The binder covers a mostly helical surface of the Mor transcription activator domain-containing protein from Roseobacteraceae, where nonpolar side chains lie among serines and charged residues. All structures and outcomes here are model predictions, and experiments might show something different.

Target sequence: MSHLPDNPTPDRPPAPEARPAIRYPRHPAHLDPYIEVLGPELAVSFLVMFGGAPLYFPDDPMGRSSAEHLIGAVRLRELGQRMPSNRVAIPMPKNWLIRALHAEGLSMPQICRTLKTSHSNVKRTLREARQGRYDD

Starting binder, a 74-residue minibinder: QDLEELVRELFEEAIEAFRRGRRITAVFYEYYQRIYDIFGYDGDGSDEEARRRIREFLAELYAELRREEERRRQ

The predicted pose of the binder on its target:
């Protein structure tokens, strides 16, 4: 990896386009373990991938699960310590995920495909967020 | 064509997009959708083996993007 400065030469691609820090919407309390252990950015990816399915949380992860590949052994163990058992149905908080993915800059079609939900559901959720329903 | 080969070609494309300075999550969700498209899978729970394979590829993609980010920060 080169130690290139933030001000690249004219024939080099510019520094990554500056984006505002993502302000994630307020999450419901039952997501606290996921947000606290993973941070909001990784938690969104985790919930997108595993939401609505049971997941096994071994005491000593052995490197075989896609959850461990996604979040790493340390975070998987920490998350498991927050769970009520070693096999847990992962929440699928579609309304929060719609708002989070929108904050990350995904388009309406991308949100629909990512969460497998309708355009009308996404539009309604985002309209309600603008109207203050979720305290975002 | 072997689905694993096609997915690996997408991994290389995703890493290149990341190298152009895209945020990891932006690349991840773009290629998340592309992987589902390749499998022809709408995600409504028709084939659990396909869902498992897709999740494995996506988790590996995220891991590769993180490794590339770490490499570029050294």
């Amino acid at each position: 990896m080169s130690h290139l400065p933030d001000n690249p030469t004219p024939d080099r691609p510019p520094a990554p386009e500056a984006r505002p820090a993502i302000r994630y919407p307020r999450h419901p309390a039952h997501l606290d373990p996921y947000i606290e252990v993973l941070g909001p950015e990784l938690a969104v990816s985790f919930l997108v991938m595993f939401g609505g399915a049971p997941l096994y949380f071994p005491d000593d992860p052995m490197g075989r699960s896609s959850a461990e590949h996604l979040i790493g052994a340390v975070r998987l163990r920490e998350l498991g310590q927050r769970m009520p058992s070693n096999r847990v149905a992962i929440p699928m908080p579609k309304n929060w995920l719609i708002r989070a993915l929108h904050a990350e800059g995904l388009s309406m079609p991308q949100i629909c495909r990512t969460l497998k939900t309708s355009h009308s559901n996404v539009k309604r959720t985002l309209r309600e967020a603008r109207q203050g329903r979720y305290d975002d | 064509q072997d689905l694993e080969e096609l997915v690996r070609e997408l991994f290389e494309e995703a890493i290149e997009a990341f190298r152009r300075g895209r945020r990891i999550t932006a690349v991840f969700y773009e290629y998340y959708q592309r992987i589902y498209d390749i499998f022809g899978y709408d995600g409504d729970g028709s084939d659990e083996e396909a869902r498992r394979r897709i999740r494995e590829f996506l988790a590996e993609l995220y891991a590769e993007l993180r490794r590339e980010e770490e490499r570029r920060r050294q």

Every swap is made in the binder, and each mutant is built on the running best and compared with it.

## Mutant 1: E56M

Problem: E56, in binder helix 3, only grazes target S66. What does E56M do?

Solution: Predicted affinity rises sharply, and this becomes the running best. M56 rests against target S65, S66 and H69, probably because a flexible, uncharged chain is easier to bury there than a carboxylate.

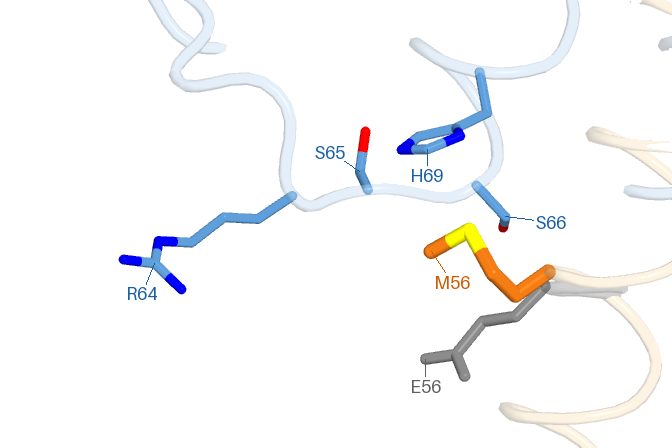
E56M beside target S65, S66 and H69, with the old side chain gray, the new one orange and target residues blue. In every panel, a dashed line is a polar contact in that particular model; the text goes by what most predictions agree on, which may be fewer bonds.

## Mutant 2: I24Y/M56H

Problem: I24 brushes target E41, while M56 covers target S65, S66 and H69. How does I24Y/M56H fare?

Solution: It ranks far worse and is dropped. Y24 hydrogen-bonds to target E41, but H56 hardly reaches S66 and H69. Lost packing may outweigh the new bond, though neither swap is tested alone.

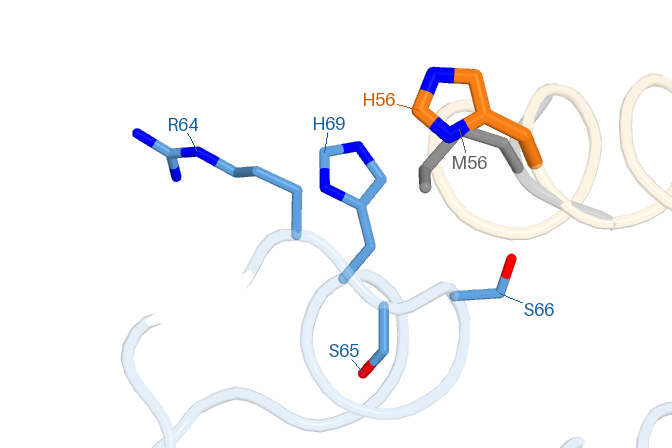
M56H with target S65, S66 and H69.

## Mutant 3: Y29F

Problem: Y29, in helix 2, hydrogen-bonds to target S45 and lies against V48, L101, L106 and T114. What follows when Y29F removes its hydroxyl?

Solution: Predicted affinity holds about level, and the running best stands. F29 loses the hydrogen bonding but keeps those neighbors and adds target V44, suggesting that the ring matters more than the hydroxyl.

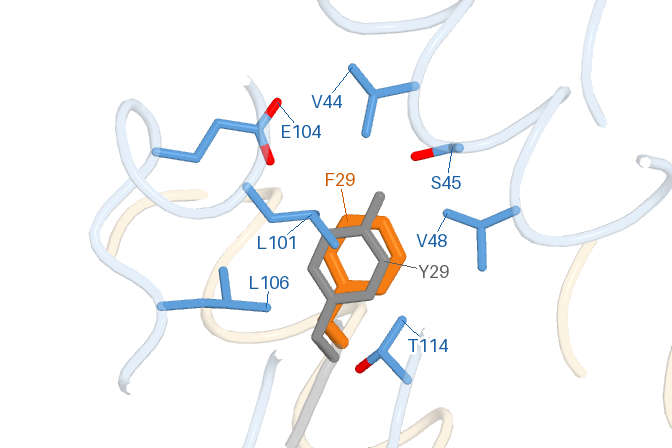
Y29F among target V44, S45, V48, L101 and L106.

## Mutant 4: M56F

Problem: M56 lies along target S65, S66 and H69. How does the aromatic swap M56F compare?

Solution: The predicted effect is strongly negative, so M56 stays. F56 meets target R64, S65 and S66 but leaves H69. A rigid ring seemingly cannot follow this surface as methionine does.

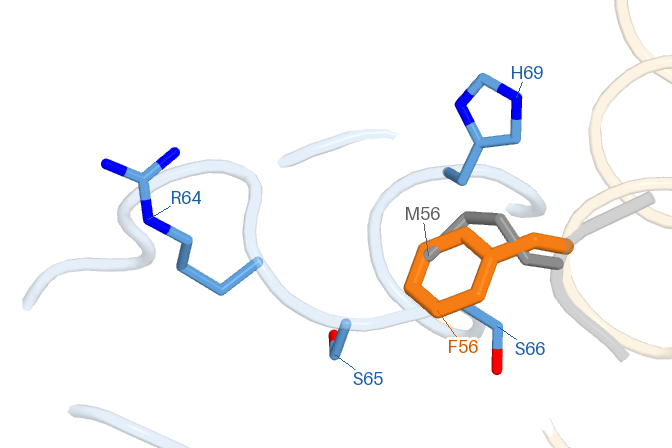
M56F with target R64, S65, S66 and H69.

## Mutant 5: Q33E

Problem: Q33, in helix 2, hydrogen-bonds to target R113. What does the negative charge of Q33E bring?

Solution: The mutant ranks about the same and is not kept. E33 forms a salt bridge with target R113 while binder D37 loses its own, so one ion pair may simply replace another.

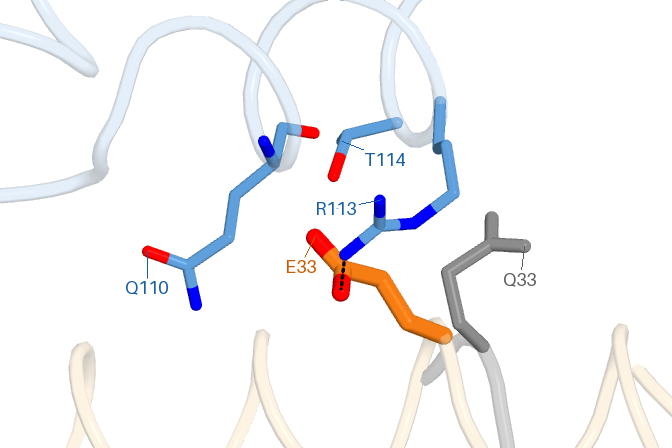
Q33E near target Q110, R113 and T114.

## Mutant 6: Y29M/Q33K

Problem: Y29 sits among target V48, L101 and L106, and Q33 bonds to target R113. What happens with Y29M/Q33K?

Solution: Predicted affinity falls steeply, and the pair is discarded. M29 keeps similar neighbors without hydrogen-bonding to target S45, K33 lies against R113, and binder D37 loses its salt bridge. Either the missing ring or the adjacent positive charges could be responsible.

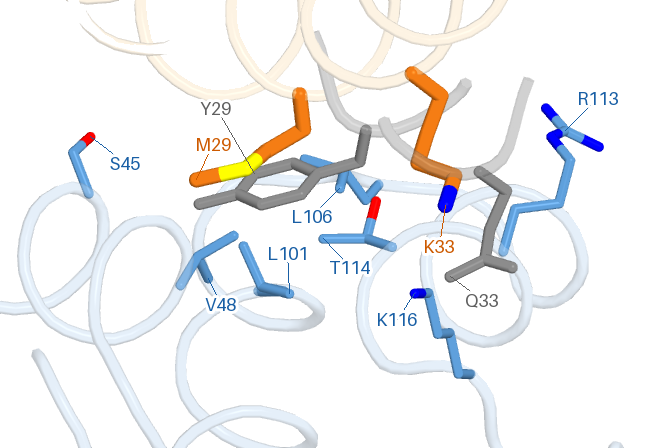
Y29M/Q33K with target S45, V48, L106 and R113.

## Mutant 7: R55L

Problem: R55, in helix 3, leans on target M49 and F50 and hydrogen-bonds to the M49 backbone. Where does R55L rank?

Solution: It ranks better and joins E56M in the running best. L55 retains both neighbors without the bond, and binder F28 now reaches target M49. Leucine probably suits this greasy patch because it covers it without burying a charge.

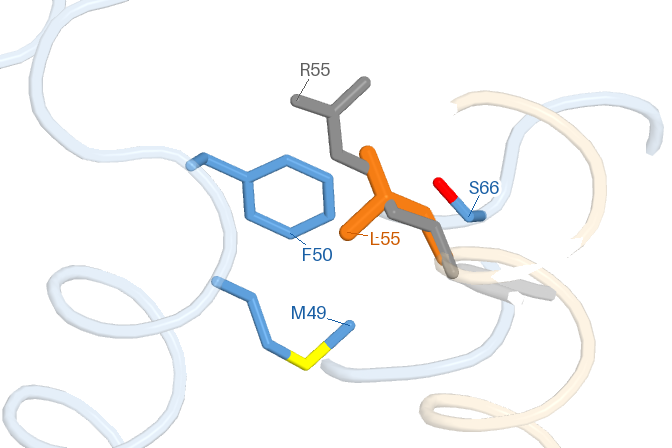
R55L beside target M49 and F50.

## Mutant 8: M56T

Problem: M56 spans target S65, S66 and H69. What comes of M56T?

Solution: Predicted affinity falls, and methionine remains. T56 only skims target S66 and H69, so it is probably too short for this site.

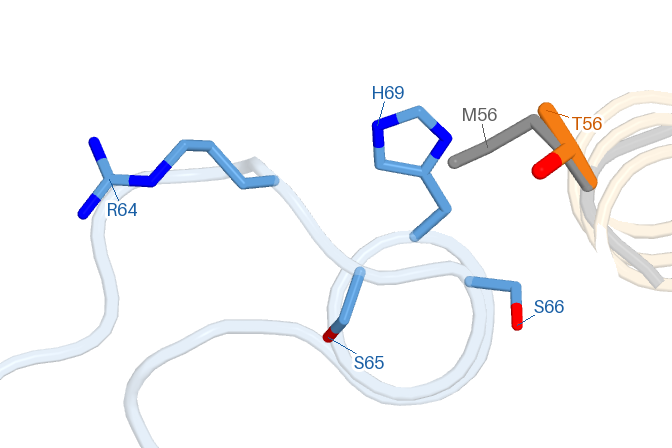
M56T with target S65, S66 and H69.

## Mutant 9: Y62D

Problem: Y62, in helix 3, contacts target L42, S45 and L70. What is the effect of Y62D?

Solution: The mutant ranks far worse and is rejected. It cannot be placed reliably on the target, so its contacts are unknown. A short, charged side chain is plausibly a poor partner for the leucines.

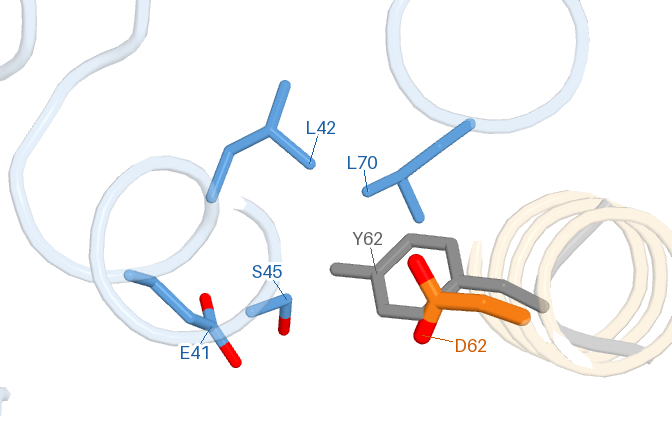
Y62D near target L42, S45 and L70.

## Mutant 10: Y62M

Problem: Y62 again starts against target L42, S45 and L70. How does Y62M fare?

Solution: The predicted effect is roughly neutral, and Y62 stays. Of those target residues, M62 holds only L70, hinting that nonpolar contact there can suffice without a ring.

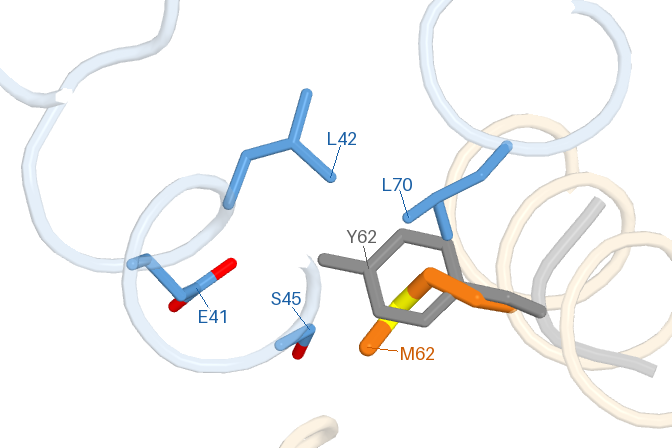
Y62M near target L42, S45 and L70.

## Mutant 11: G21Q/D37W

Problem: The backbone of loop residue G21 hydrogen-bonds to target R19, while D37 now has no stable target partner. What does G21Q/D37W do?

Solution: Predicted affinity falls a long way, and neither swap is kept. Neither new residue settles against the target, and the bond to R19 disappears, although contacts form elsewhere. The loop may need glycine's flexibility, but the tryptophan could also be at fault.

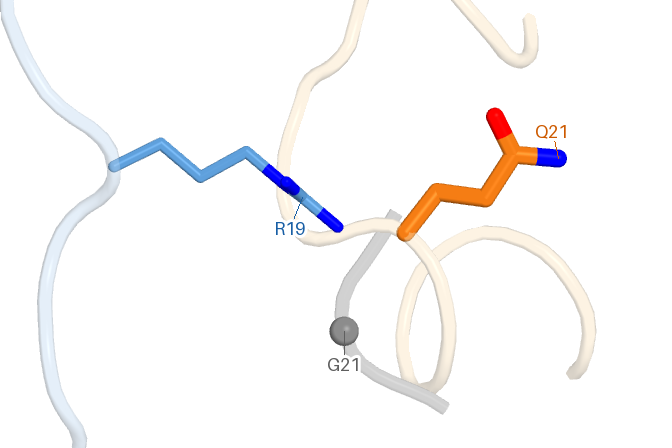
G21Q beside target R19.

## Mutant 12: L55V/L58Y

Problem: L55 and L58 both touch target M49, and L55 also meets F50. How does L55V/L58Y compare?

Solution: It ranks far worse, so both leucines stay. No dependable bound arrangement emerges. Valine may be too short or tyrosine too bulky, but there are no contacts to judge from.

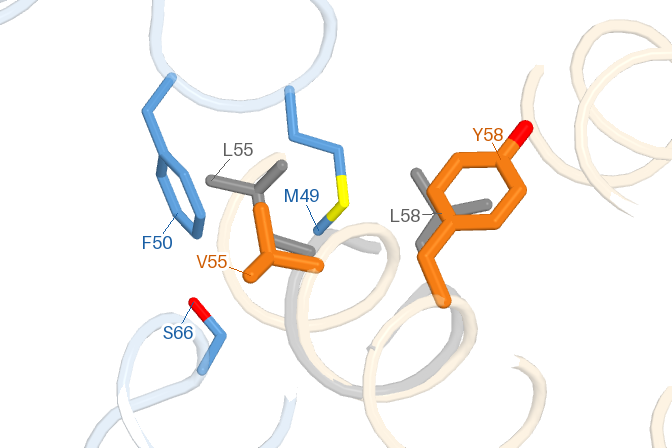
L55V/L58Y laid onto the earlier design's pose, with target M49 and F50.

## Mutant 13: I24L/Y29F

Problem: I24 now lacks a lasting target contact, while Y29 bonds to target S45 amid V48, L101, L106 and T114. What follows from I24L/Y29F?

Solution: The predicted effect is positive, and both swaps enter the running best. F29 occupies the same pocket without hydrogen bonds and adds target V44, while L24 finds no steady partner. Y29F alone is neutral in an earlier background, and the contacts do not explain this gain.

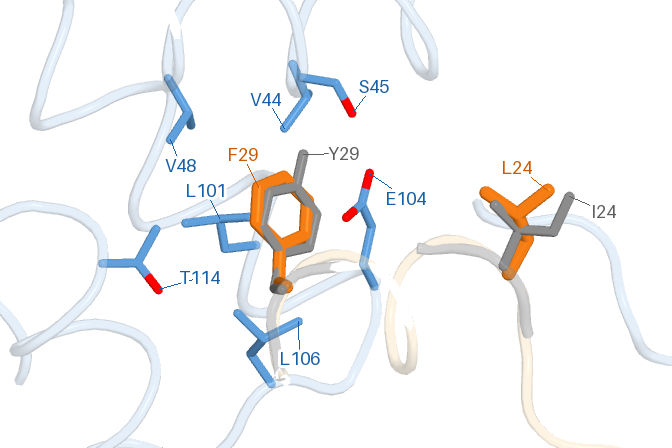
I24L/Y29F with target V44, S45, V48, L101 and L106.

## Mutant 14: Y62Q

Problem: Y62 still rests on target L42, S45 and L70. Where does Y62Q rank?

Solution: It ranks worse and is set aside. Q62 hydrogen-bonds to target S45 and touches L70 but loses L42. Since methionine also loses L42 at no clear cost, glutamine's polarity is the likelier cause.

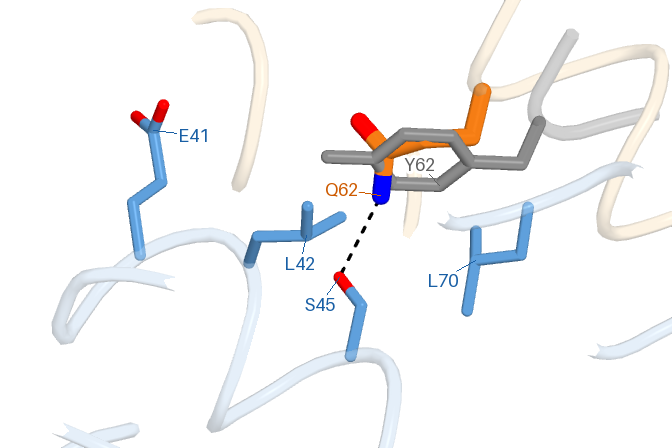
Y62Q near target L42, S45 and L70.

## Mutant 15: E69R

Problem: Binder E69, late in helix 3, has no regular target contact. What does the charge reversal E69R do?

Solution: Predicted affinity is essentially unchanged, and the running best stands. R69 forms a salt bridge with target E41, perhaps too exposed to water to add much.

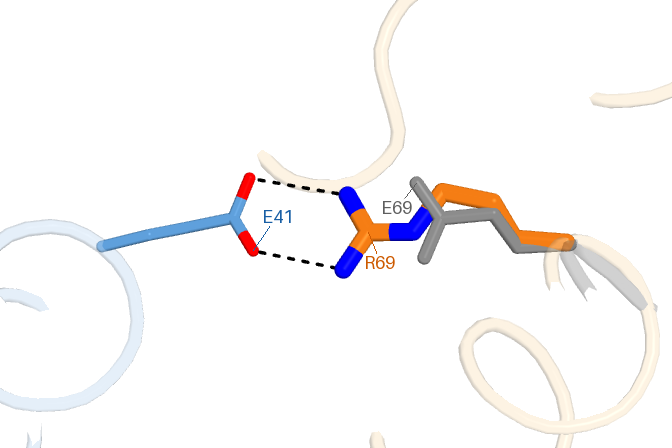
E69R with target E41, the old binder laid onto the new pose.

## Mutant 16: A26G/L55F

Problem: A26, in helix 2, lightly touches target L106, and L55 covers target M49 and F50. What comes of A26G/L55F?

Solution: A large negative effect is predicted, and the pair is dropped. G26 loses its contact, F55 keeps the same partners, and binder Y32 loses its hydrogen bond to the target V48 backbone. Glycine may loosen the helix, or the ring may crowd the interface.

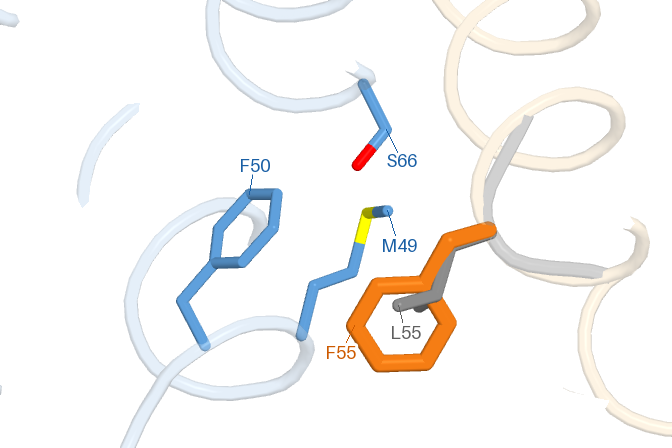
L55F with target M49 and F50, the old binder laid onto the new pose.

## Mutant 17: F28L

Problem: F28, in helix 2, presses on target S45. How does F28L fare?

Solution: Predicted affinity falls sharply, so F28 stays. L28 scarcely reaches target S45, and binder T25, M56 and A59 lose contact with target E41, S65 and S66, respectively. The ring may brace both helices in position.

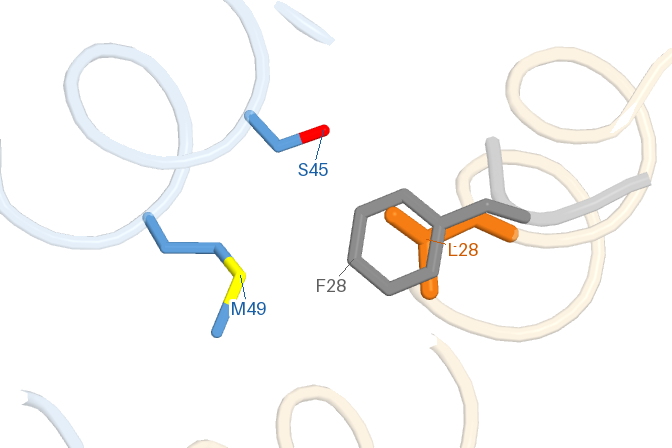
F28L near target S45 and M49.

## What the target wants

The overall best is mutant 13, which carries I24L/Y29F/R55L/E56M. It ranks far better than the start, and its interface is predicted with confidence.

Final sequence: QDLEELVRELFEEAIEAFRRGRRLTAVFFEYYQRIYDIFGYDGDGSDEEARRRILMFLAELYAELRREEERRRQ

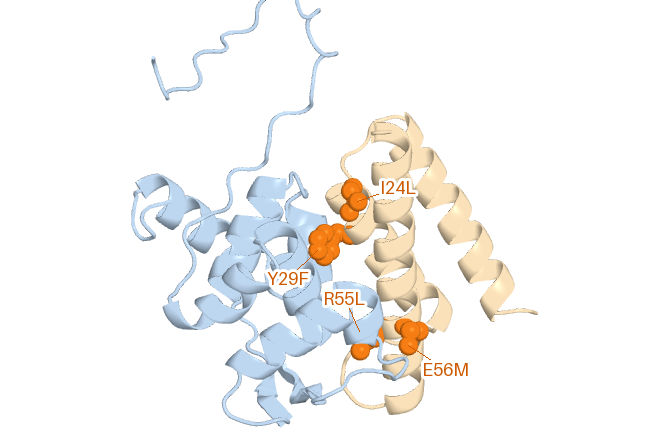
The final complex, with the target pale blue, the binder pale orange and side chains that differ from the start as orange spheres.

The predictions favor closely fitted nonpolar side chains on binder helices 2 and 3. Helix 2 does best with phenylalanine at 28 and an aromatic ring at 29, in the pocket lined by target V48, L101 and L106. Helix 3 does best with leucines at 55 and 58 over target M49, methionine at 56 along target S65, S66 and H69, and tyrosine or methionine at 62 against target L70.

The predictions disfavor a short or aromatic residue at 56, leucine at 28, and aspartate or glutamine at 62. Keeping binder G21 and A26 is prudent, although the evidence for them, as for L58, comes only from paired swaps. New salt bridges to target R113 or E41 bring no clear predicted gain.